Interviewer: How does an antibody grip a site that combines polar strands with a tail full of acidic side chains? That is the problem posed by the sigma 54 modulation protein / S30EA ribosomal protein from Pirellulaceae.

The target sequence: MQVSVSARHGNLQPGDQQLIVEKTEKLRRLYDRISAIEVTVDLENLDKPSLEIRVSAEKTDDCISTGEANTVISALDSAIPKMEQQLRKLKDKKTGHRNTPHKHIESVVTDDDDE

The starting antibody Fv: VH: QVQLVQSGAEVKKPGASVKVSCKASGYIPKFYFIHWVRQAPGQGLEWIGKILNHFGSTHFNQKFEDRATLTVDRSTSTVYMELSSLRSEDTAVYYCAKRKRGGFHYWGQGTTVTVSS VL: DIQMTQSPSSLSASVGDRVTITCRTSGNIDNKLAWYQQKPGKAPKLLIYNANNLADAVPSRFSGSGSGTDYTLTISSLQPEDFATYYCQHSDYGPLTFGGGTKVEIK

Computed backbone of the complex, before any changes:
Amino acid sequence: MQVSVSARHGNLQPGDQQLIVEKTEKLRRLYDRISAIEVTVDLENLDKPSLEIRVSAEKTDDCISTGEANTVISALDSAIPKMEQQLRKLKDKKTGHRNTPHKHIESVVTDDDDE
Amino acid sequence: QVQLVQSGAEVKKPGASVKVSCKASGYIPKFYFIHWVRQAPGQGLEWIGKILNHFGSTHFNQKFEDRATLTVDRSTSTVYMELSSLRSEDTAVYYCAKRKRGGFHYWGQGTTVTVSS
Amino acid sequence: DIQMTQSPSSLSASVGDRVTITCRTSGNIDNKLAWYQQKPGKAPKLLIYNANNLADAVPSRFSGSGSGTDYTLTISSLQPEDFATYYCQHSDYGPLTFGGGTKVEIK
Repeated sequence: MQVSVSARHGNLQPGDQQLIVEKTEKLRRLYDRISAIEVTVDLENLDKPSLEIRVSAEKTDDCISTGEANTVISALDSAIPKMEQQLRKLKDKKTGHRNTPHKHIESVVTDDDDE
Repeated sequence: QVQLVQSGAEVKKPGASVKVSCKASGYIPKFYFIHWVRQAPGQGLEWIGKILNHFGSTHFNQKFEDRATLTVDRSTSTVYMELSSLRSEDTAVYYCAKRKRGGFHYWGQGTTVTVSS
Repeated sequence: DIQMTQSPSSLSASVGDRVTITCRTSGNIDNKLAWYQQKPGKAPKLLIYNANNLADAVPSRFSGSGSGTDYTLTISSLQPEDFATYYCQHSDYGPLTFGGGTKVEIK
């Protein structure tokens, strides 16, 4: 599994880059066929950075989540739960679960629906 | 509400490329996908792919992945779909569309692309 | 990929008839199914989302039902403006796919 972090319109602080890698590598726990994680940070507005998490997995479409907050790490923290939801769903579909109760209390929303 | 306005009809020869635009306006969230769907004469609907407006990330139907290109101009809220190596079977109406919870609530007016000798 | 099998491919009906169109999926899509109406020369119009929710400004004679792999669109009393082609579409996971369509024609 390969993790990459990049920034547009600015430079990431070294501590932020390392923390992004650490937090996103934990996504492997949800789905073991992940081949790559790409985090792209947009620093055009330094007061409200935004980012994208793109997860590539074997024989499936990439998963994408976005986040925006007052800091890079807070934006990441908003994007990670959305990615976790997609990965849990992908794992459930791959394992062929039938009649398995969904334990999550939230309705599943697709990655590109408005909330 | 969201409005999607597409560029006008195109007539192309086999082997050429076509580039169709889709401009989004109205009350739009910062992060959204624009999807592309086509419909050949007398045929059903076929999903081509999608692009994330802000970051430009794309997903494609495997059938189109080698010939379709999606791009975005954030400054104008406009996405572009380019289809290369056109064939007569690419003659269709091409739609852009945006999802809201559960479905494609917003559609462009469609762009007719005709590929003929 | 999830395959969508829509039936019938066409039907003829009169104003006032009850019309039922079915959509079957190759796997469970957790009610992530939409229904669209399309008239010639027009973009599709969303009727039903998430299997049974009526989209804004859609007449109440349209309803959706079903779960798992079997879904149904019902028009309780067909009106002249309802003669159109109808499509189902899933958005659960993988590539989005549409059913083959059902053309509803005047008898």

Designer: Charged and polar groups give up water on binding, so they generally need partners in return. Every structure and effect here is computed, with outcomes taken from a model's rating of the interface, and none is measured.

Numbering runs sequentially along each chain. Antibody residues carry the label heavy or light, and all others are the target's. Each design is built on and compared with the reference, the best so far.

Interviewer: What happens with heavy K30->Y, heavy R99->H and heavy R101->Y?

Designer: Together they are predicted to impair binding greatly. Heavy Y30, in CDR-H1, still lies against E68 but cannot form the lysine's salt bridge. In CDR-H3, heavy H99 gives up the bridges to D112 and D113, while heavy position 101 stays marginal. Removing positive charge beside acidic residues is a plausible cause, though no one mutation can be blamed.

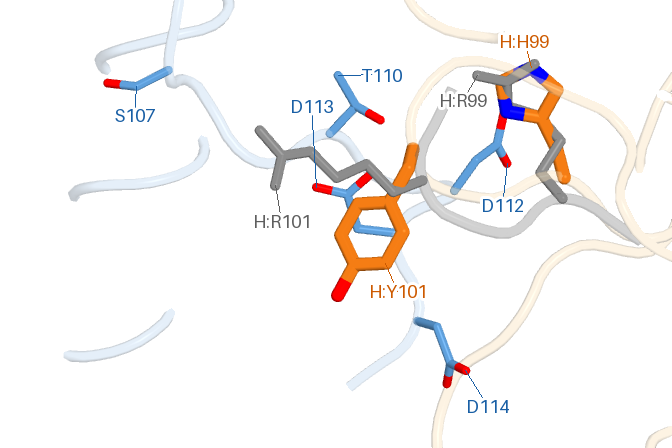
Heavy R99->H and heavy R101->Y near D112, D113 and D114, with old side chains gray, new ones orange and target residues blue. Here and below, any dashes link polar atoms that lie close in one sampled model; the text follows the consensus of the predictions, so the two can differ.

Interviewer: And heavy H35->N, heavy L52->D and light G94->S?

Designer: The calculation strongly disfavors them and finds no reliable pose. In the reference, heavy H35 hydrogen-bonds to D112, heavy L52 rests on E52, and light G94 grazes D61. An aspartate beside E52 could be repelled, but that is only an inference.

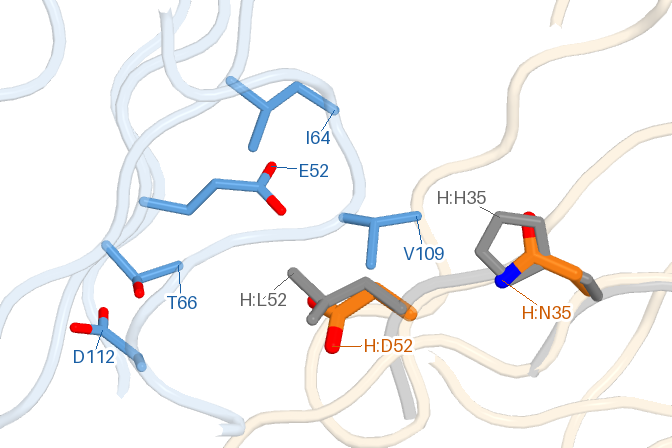
Heavy L52->D and heavy H35->N with E52, I64, T66 and D112.

Interviewer: What about light L96->W, in CDR-L3?

Designer: It is about level by the score. Neither side chain keeps a steady contact with the target. Elsewhere, heavy S57 loses its hydrogen bond to R54 and light D92 its salt bridge to K89, at no evident cost.

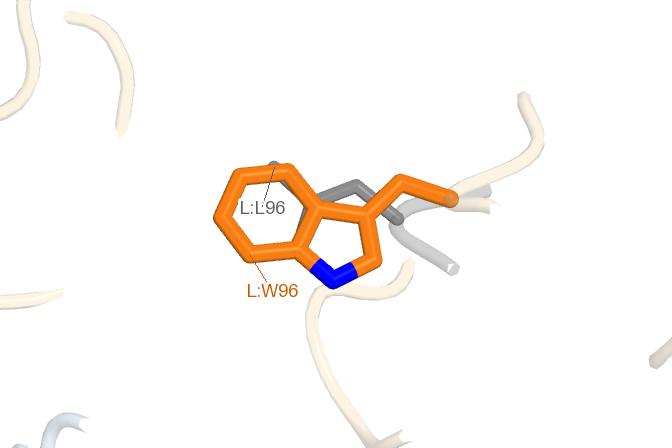
Light L96->W, with no target residue close enough to be drawn.

Interviewer: How does heavy F31->S fare?

Designer: It is much less likely to bind, by the model. The phenylalanine lies across S50, T66 and E68 on the strands, and with serine no dependable pose emerges. Serine is probably too small to cover that surface.

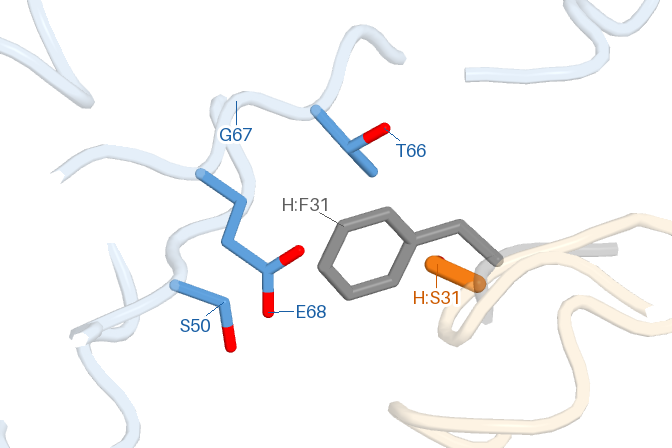
Heavy F31->S beside S50, T66, G67 and E68.

Interviewer: What does light D92->Y do?

Designer: It is predicted to impair binding. This CDR-L3 aspartate forms salt bridges with K89 and K93, whereas tyrosine only leans on K89, and the pose shifts. That basic patch seems to suit a negative partner.

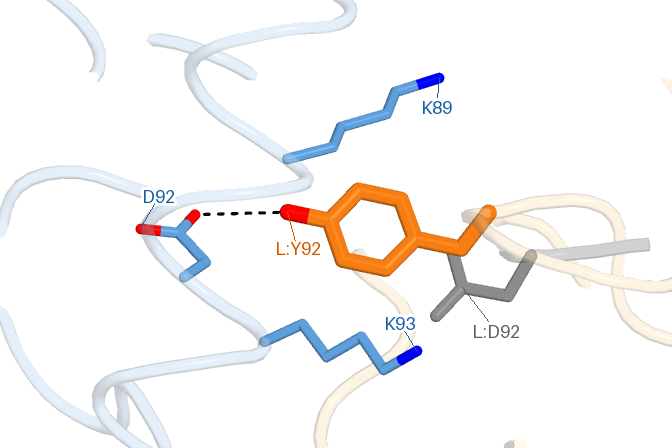
Light D92->Y near the target's K89 and K93.

Interviewer: And heavy K98->H?

Designer: The calculation disfavors it. The salt bridge to D114 disappears, and the pose shifts, with heavy R99 trading D112 for D111. Histidine is shorter and mostly neutral, which probably makes it a poor substitute beside the tail.

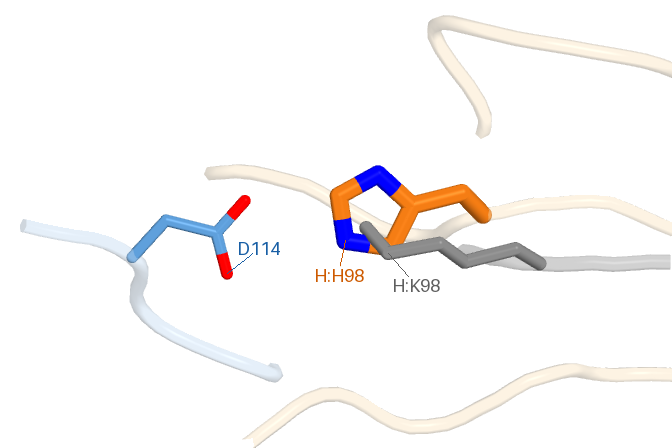
Heavy K98->H with D114.

Interviewer: What comes of heavy L52->F, in CDR-H2?

Designer: That design is far inferior by the score. The ring keeps contact with E52 and reaches T66, but heavy F55 loses T66 and heavy S57 loses its hydrogen bond to R54. The added bulk may disturb its neighbors in the loop.

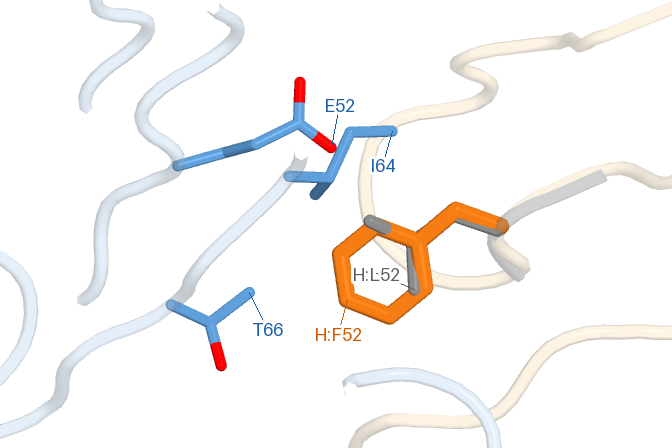
Heavy L52->F among E52, I64 and T66.

Interviewer: How about heavy R99->N, heavy R101->A and light Y93->K?

Designer: By the model, the combination is less likely to bind. Heavy N99 has no bridges to D112 and D113, heavy A101 loses a faint contact with the tail, and light K93 only brushes the target's K93, where the tyrosine packed. The pose shifts, and heavy F33 leaves I64 and D112. Lost charge pairing may matter, but the effects cannot be separated.

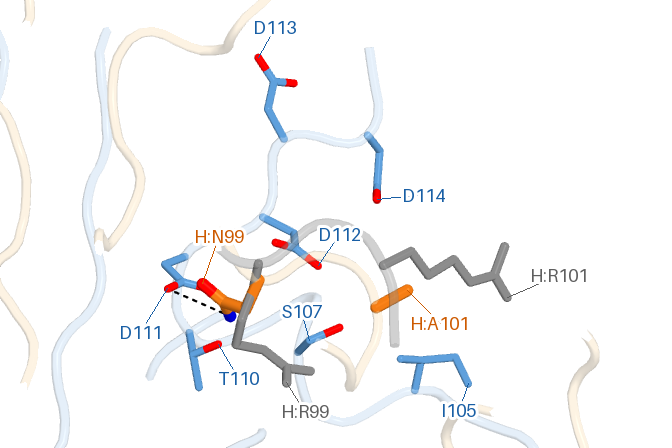
Heavy R99->N and heavy R101->A near D111, D112, D113 and D114.

Interviewer: What is the effect of heavy T58->D?

Designer: Predicted binding is essentially unchanged. This CDR-H2 position hydrogen-bonds to R54 through its backbone, which either residue can do. The new charge gains no salt bridge, and the starting antibody remains the reference.

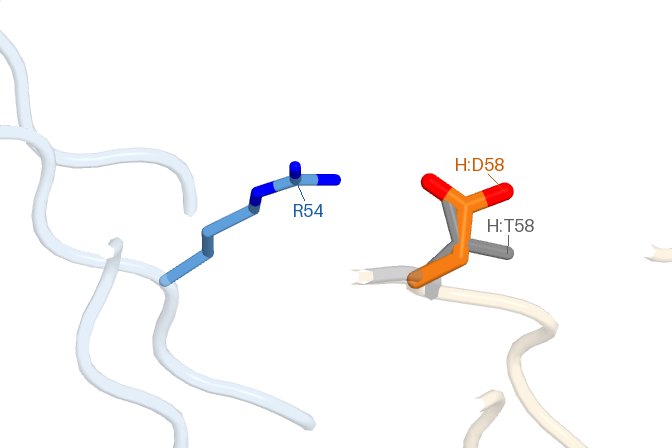
Heavy T58->D beside R54.

Interviewer: What about heavy F33->L, light Y93->F and light G94->A?

Designer: They are heavily disfavored by the calculation, which cannot place the antibody with confidence. The mutations remove the heavy F33 ring from I64 and D112, take the hydroxyl off light Y93 near K93, and add a methyl near D61. Without a pose, the cause stays open.

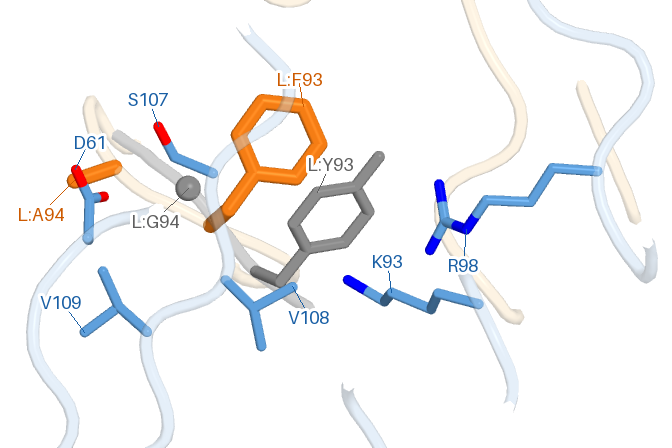
Light Y93->F and light G94->A with D61, K93, S107 and V109.

Interviewer: And heavy P29->K, heavy F33->W and light G94->Y?

Designer: These are predicted to improve binding, and all are carried into a new reference. Where glycine barely met the target, light Y94 packs along S107, V108 and V109, pairs backbones with S107 and hydrogen-bonds to D111. Heavy W33 keeps I64 and moves from D112 to D111, while heavy K29 only skims D113 and D114.

The pose shifts, and heavy H35 and heavy K50 lose their bonds to D112. The tyrosine's new surface is an appealing explanation, but the credit belongs to the set.

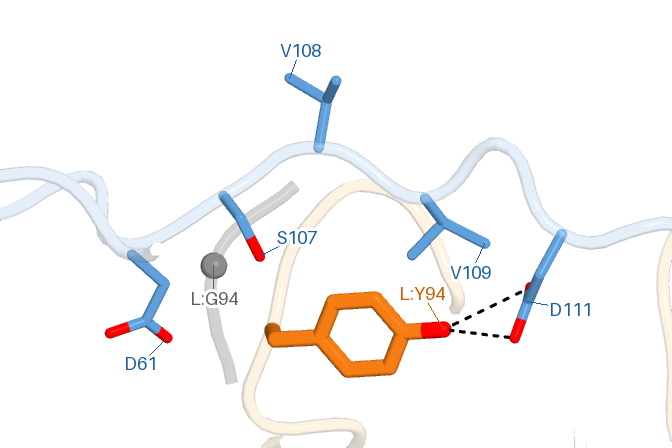
Light G94->Y with S107, V108, V109 and D111.

Interviewer: From there, what does heavy R101->K do?

Designer: The calculation has no real preference, so arginine stays. Its backbone bond with D113 gives way to a glancing contact between the lysine and D114. The charge is preserved, and that bond appears dispensable.

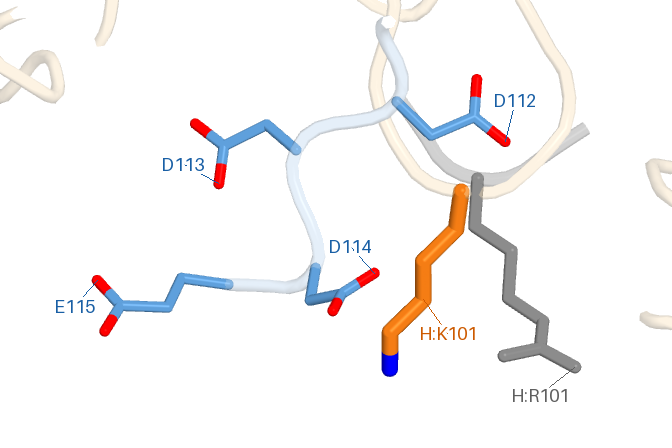
Heavy R101->K near D112, D113, D114 and E115.

Interviewer: And light Y93->R?

Designer: It is superior by the score and becomes the reference. The contacts do not readily explain this. The tyrosine's packing and hydrogen bond with H102 vanish, and the arginine sits near K93, a like charge. Light D92 gains a backbone hydrogen bond to K93, but light D30 loses its salt bridge there.

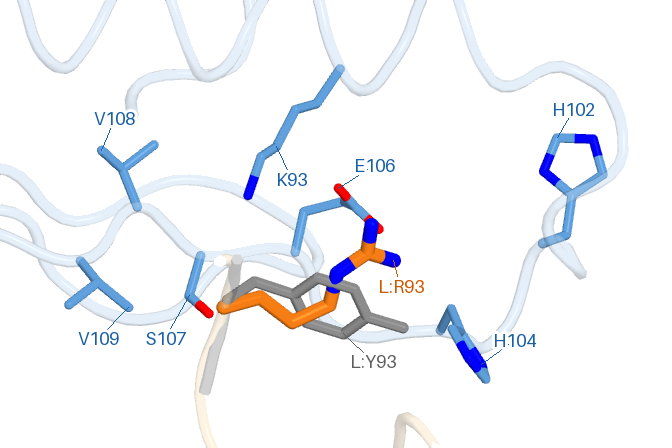
Light Y93->R with the target's K93, H102 and E106.

Interviewer: How does heavy G102->R turn out?

Designer: Binding is predicted to be impaired. The glycine's backbone hydrogen-bonds to D111, while arginine loses that bond and brings its charge close to K89. Repulsion or crowding could be responsible, so an acidic tail does not justify positive charge everywhere in CDR-H3.

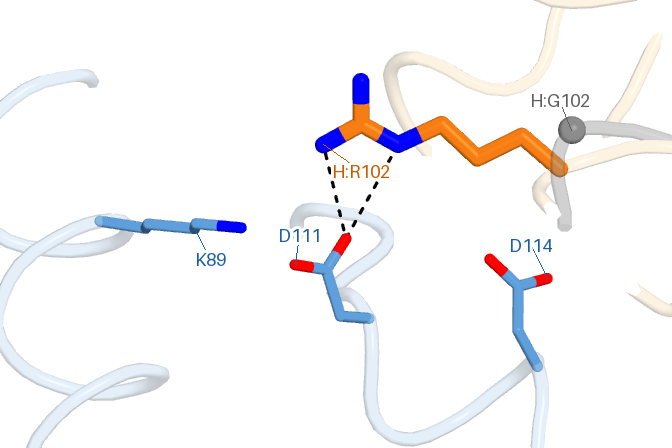
Heavy G102->R with K89, D111 and D114.

Interviewer: What about heavy F31->H?

Designer: The model finds it more likely to bind, and it is the new reference. Histidine keeps the packing on S50 and T66, gives up E68, and adds a hydrogen bond to T66. Given the serine result, this polar patch seems to want a ring, preferably one that can also bond to a hydroxyl.

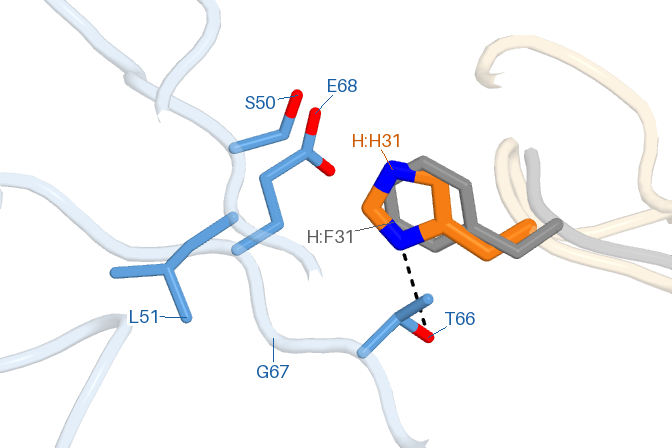
Heavy F31->H beside S50, T66 and E68.

Interviewer: And heavy K29->Y?

Designer: It is strongly disfavored by the calculation. Both residues rest against E115, but with tyrosine, heavy W33 and heavy K98 lose their hold on D112, although heavy R99 gains a bridge to it. The lysine's charge may help position the acidic tail, or the ring may displace it.

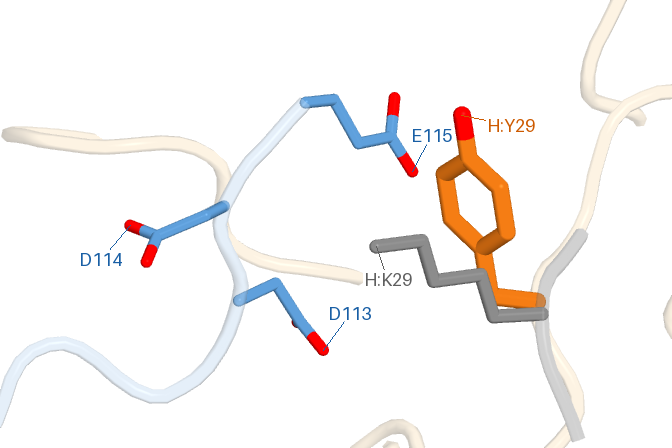
Heavy K29->Y near D113, D114 and E115.

Interviewer: What follows from heavy S57->A, heavy R101->E and light K32->R?

Designer: A large impairment of binding is predicted. Heavy A57 lacks the hydroxyl that bonded to E52 and R54. Heavy E101 makes a backbone bond to D114 but puts negative charge by the tail, and light R32, in CDR-L1, is near K89 as well as K93. Heavy W33 and heavy K98 again lose D112. Any of these could contribute.

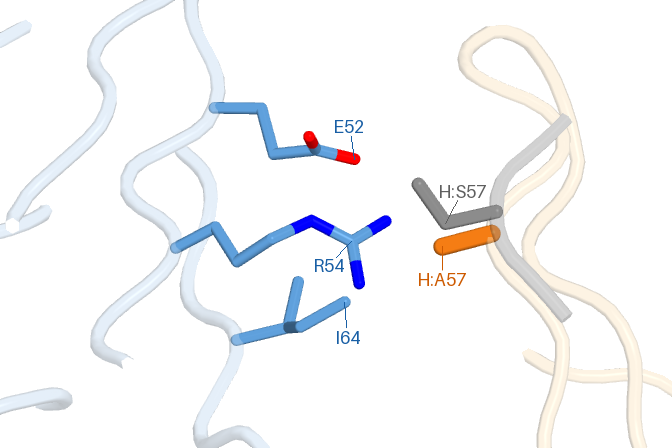
Heavy S57->A with E52, R54 and I64.

Interviewer: And heavy F55->W, heavy R99->L and light Y94->V?

Designer: The result is far inferior by the score. Heavy W55 covers much the same strand surface, gaining R8 but losing T66. Heavy L99 cannot form the salt bridge to D111, and light V94 has a backbone bond to S107 without the tyrosine's packing on S107 and V109. Heavy H31 also loses its hydrogen bond to T66. The loss cannot be assigned to one mutation.

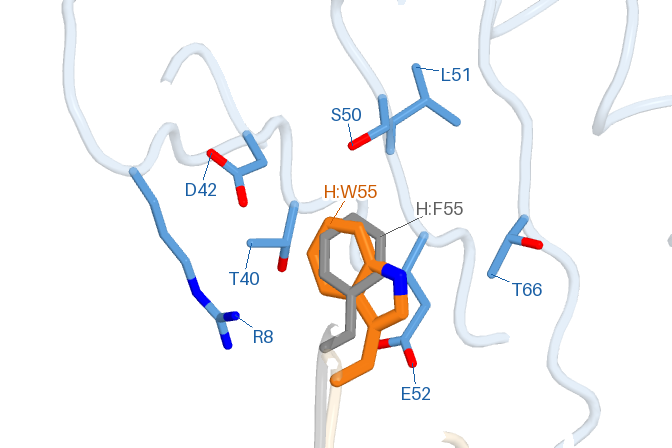
Heavy F55->W with R8, T40, D42, S50, E52 and T66.

Interviewer: Which design is best overall?

Designer: The one carrying heavy P29->K, heavy F31->H, heavy F33->W, light Y93->R and light G94->Y. It is far superior to the start by the score, and its interface is predicted with confidence.

Its sequence: VH: QVQLVQSGAEVKKPGASVKVSCKASGYIKKHYWIHWVRQAPGQGLEWIGKILNHFGSTHFNQKFEDRATLTVDRSTSTVYMELSSLRSEDTAVYYCAKRKRGGFHYWGQGTTVTVSS VL: DIQMTQSPSSLSASVGDRVTITCRTSGNIDNKLAWYQQKPGKAPKLLIYNANNLADAVPSRFSGSGSGTDYTLTISSLQPEDFATYYCQHSDRYPLTFGGGTKVEIK

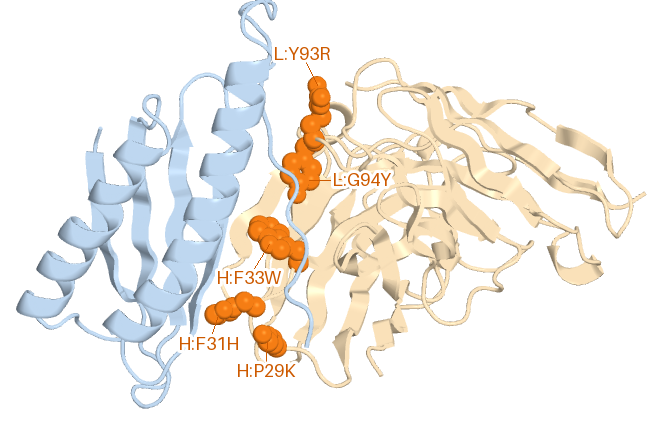
The whole final complex, with the target pale blue, the binder pale orange and side chains that differ from the start as orange spheres.

Interviewer: So what does this target want from a binder?

Designer: On the strands, the predictions favor rings with polar groups around them. Heavy H31 packs on S50 and T66 and bonds to T66, heavy F55 spans the surface from T40 to T66, and heavy W33 covers I64. Heavy H54 and heavy S57 supply hydrogen bonds, while heavy K30 pairs with E68 and framework heavy R74 with D42 and E44. Several of these roles rest on modelled contacts, without a single mutation to isolate them.

Along the tail, the predictions favor positive side chains at heavy 29, 98 and 99, glycine at heavy 102, and tyrosine at light 94 against S107 and V109, though heavy 99 and light 94 change only in combinations. Near K93, they favor aspartate at light 92 and, for unclear reasons, arginine at light 93.

They argue against shrinking heavy 31 to serine, placing bulky rings at heavy 29 or 52, removing the charge at heavy 98 or light 92, and bringing an arginine toward K89 from heavy 102.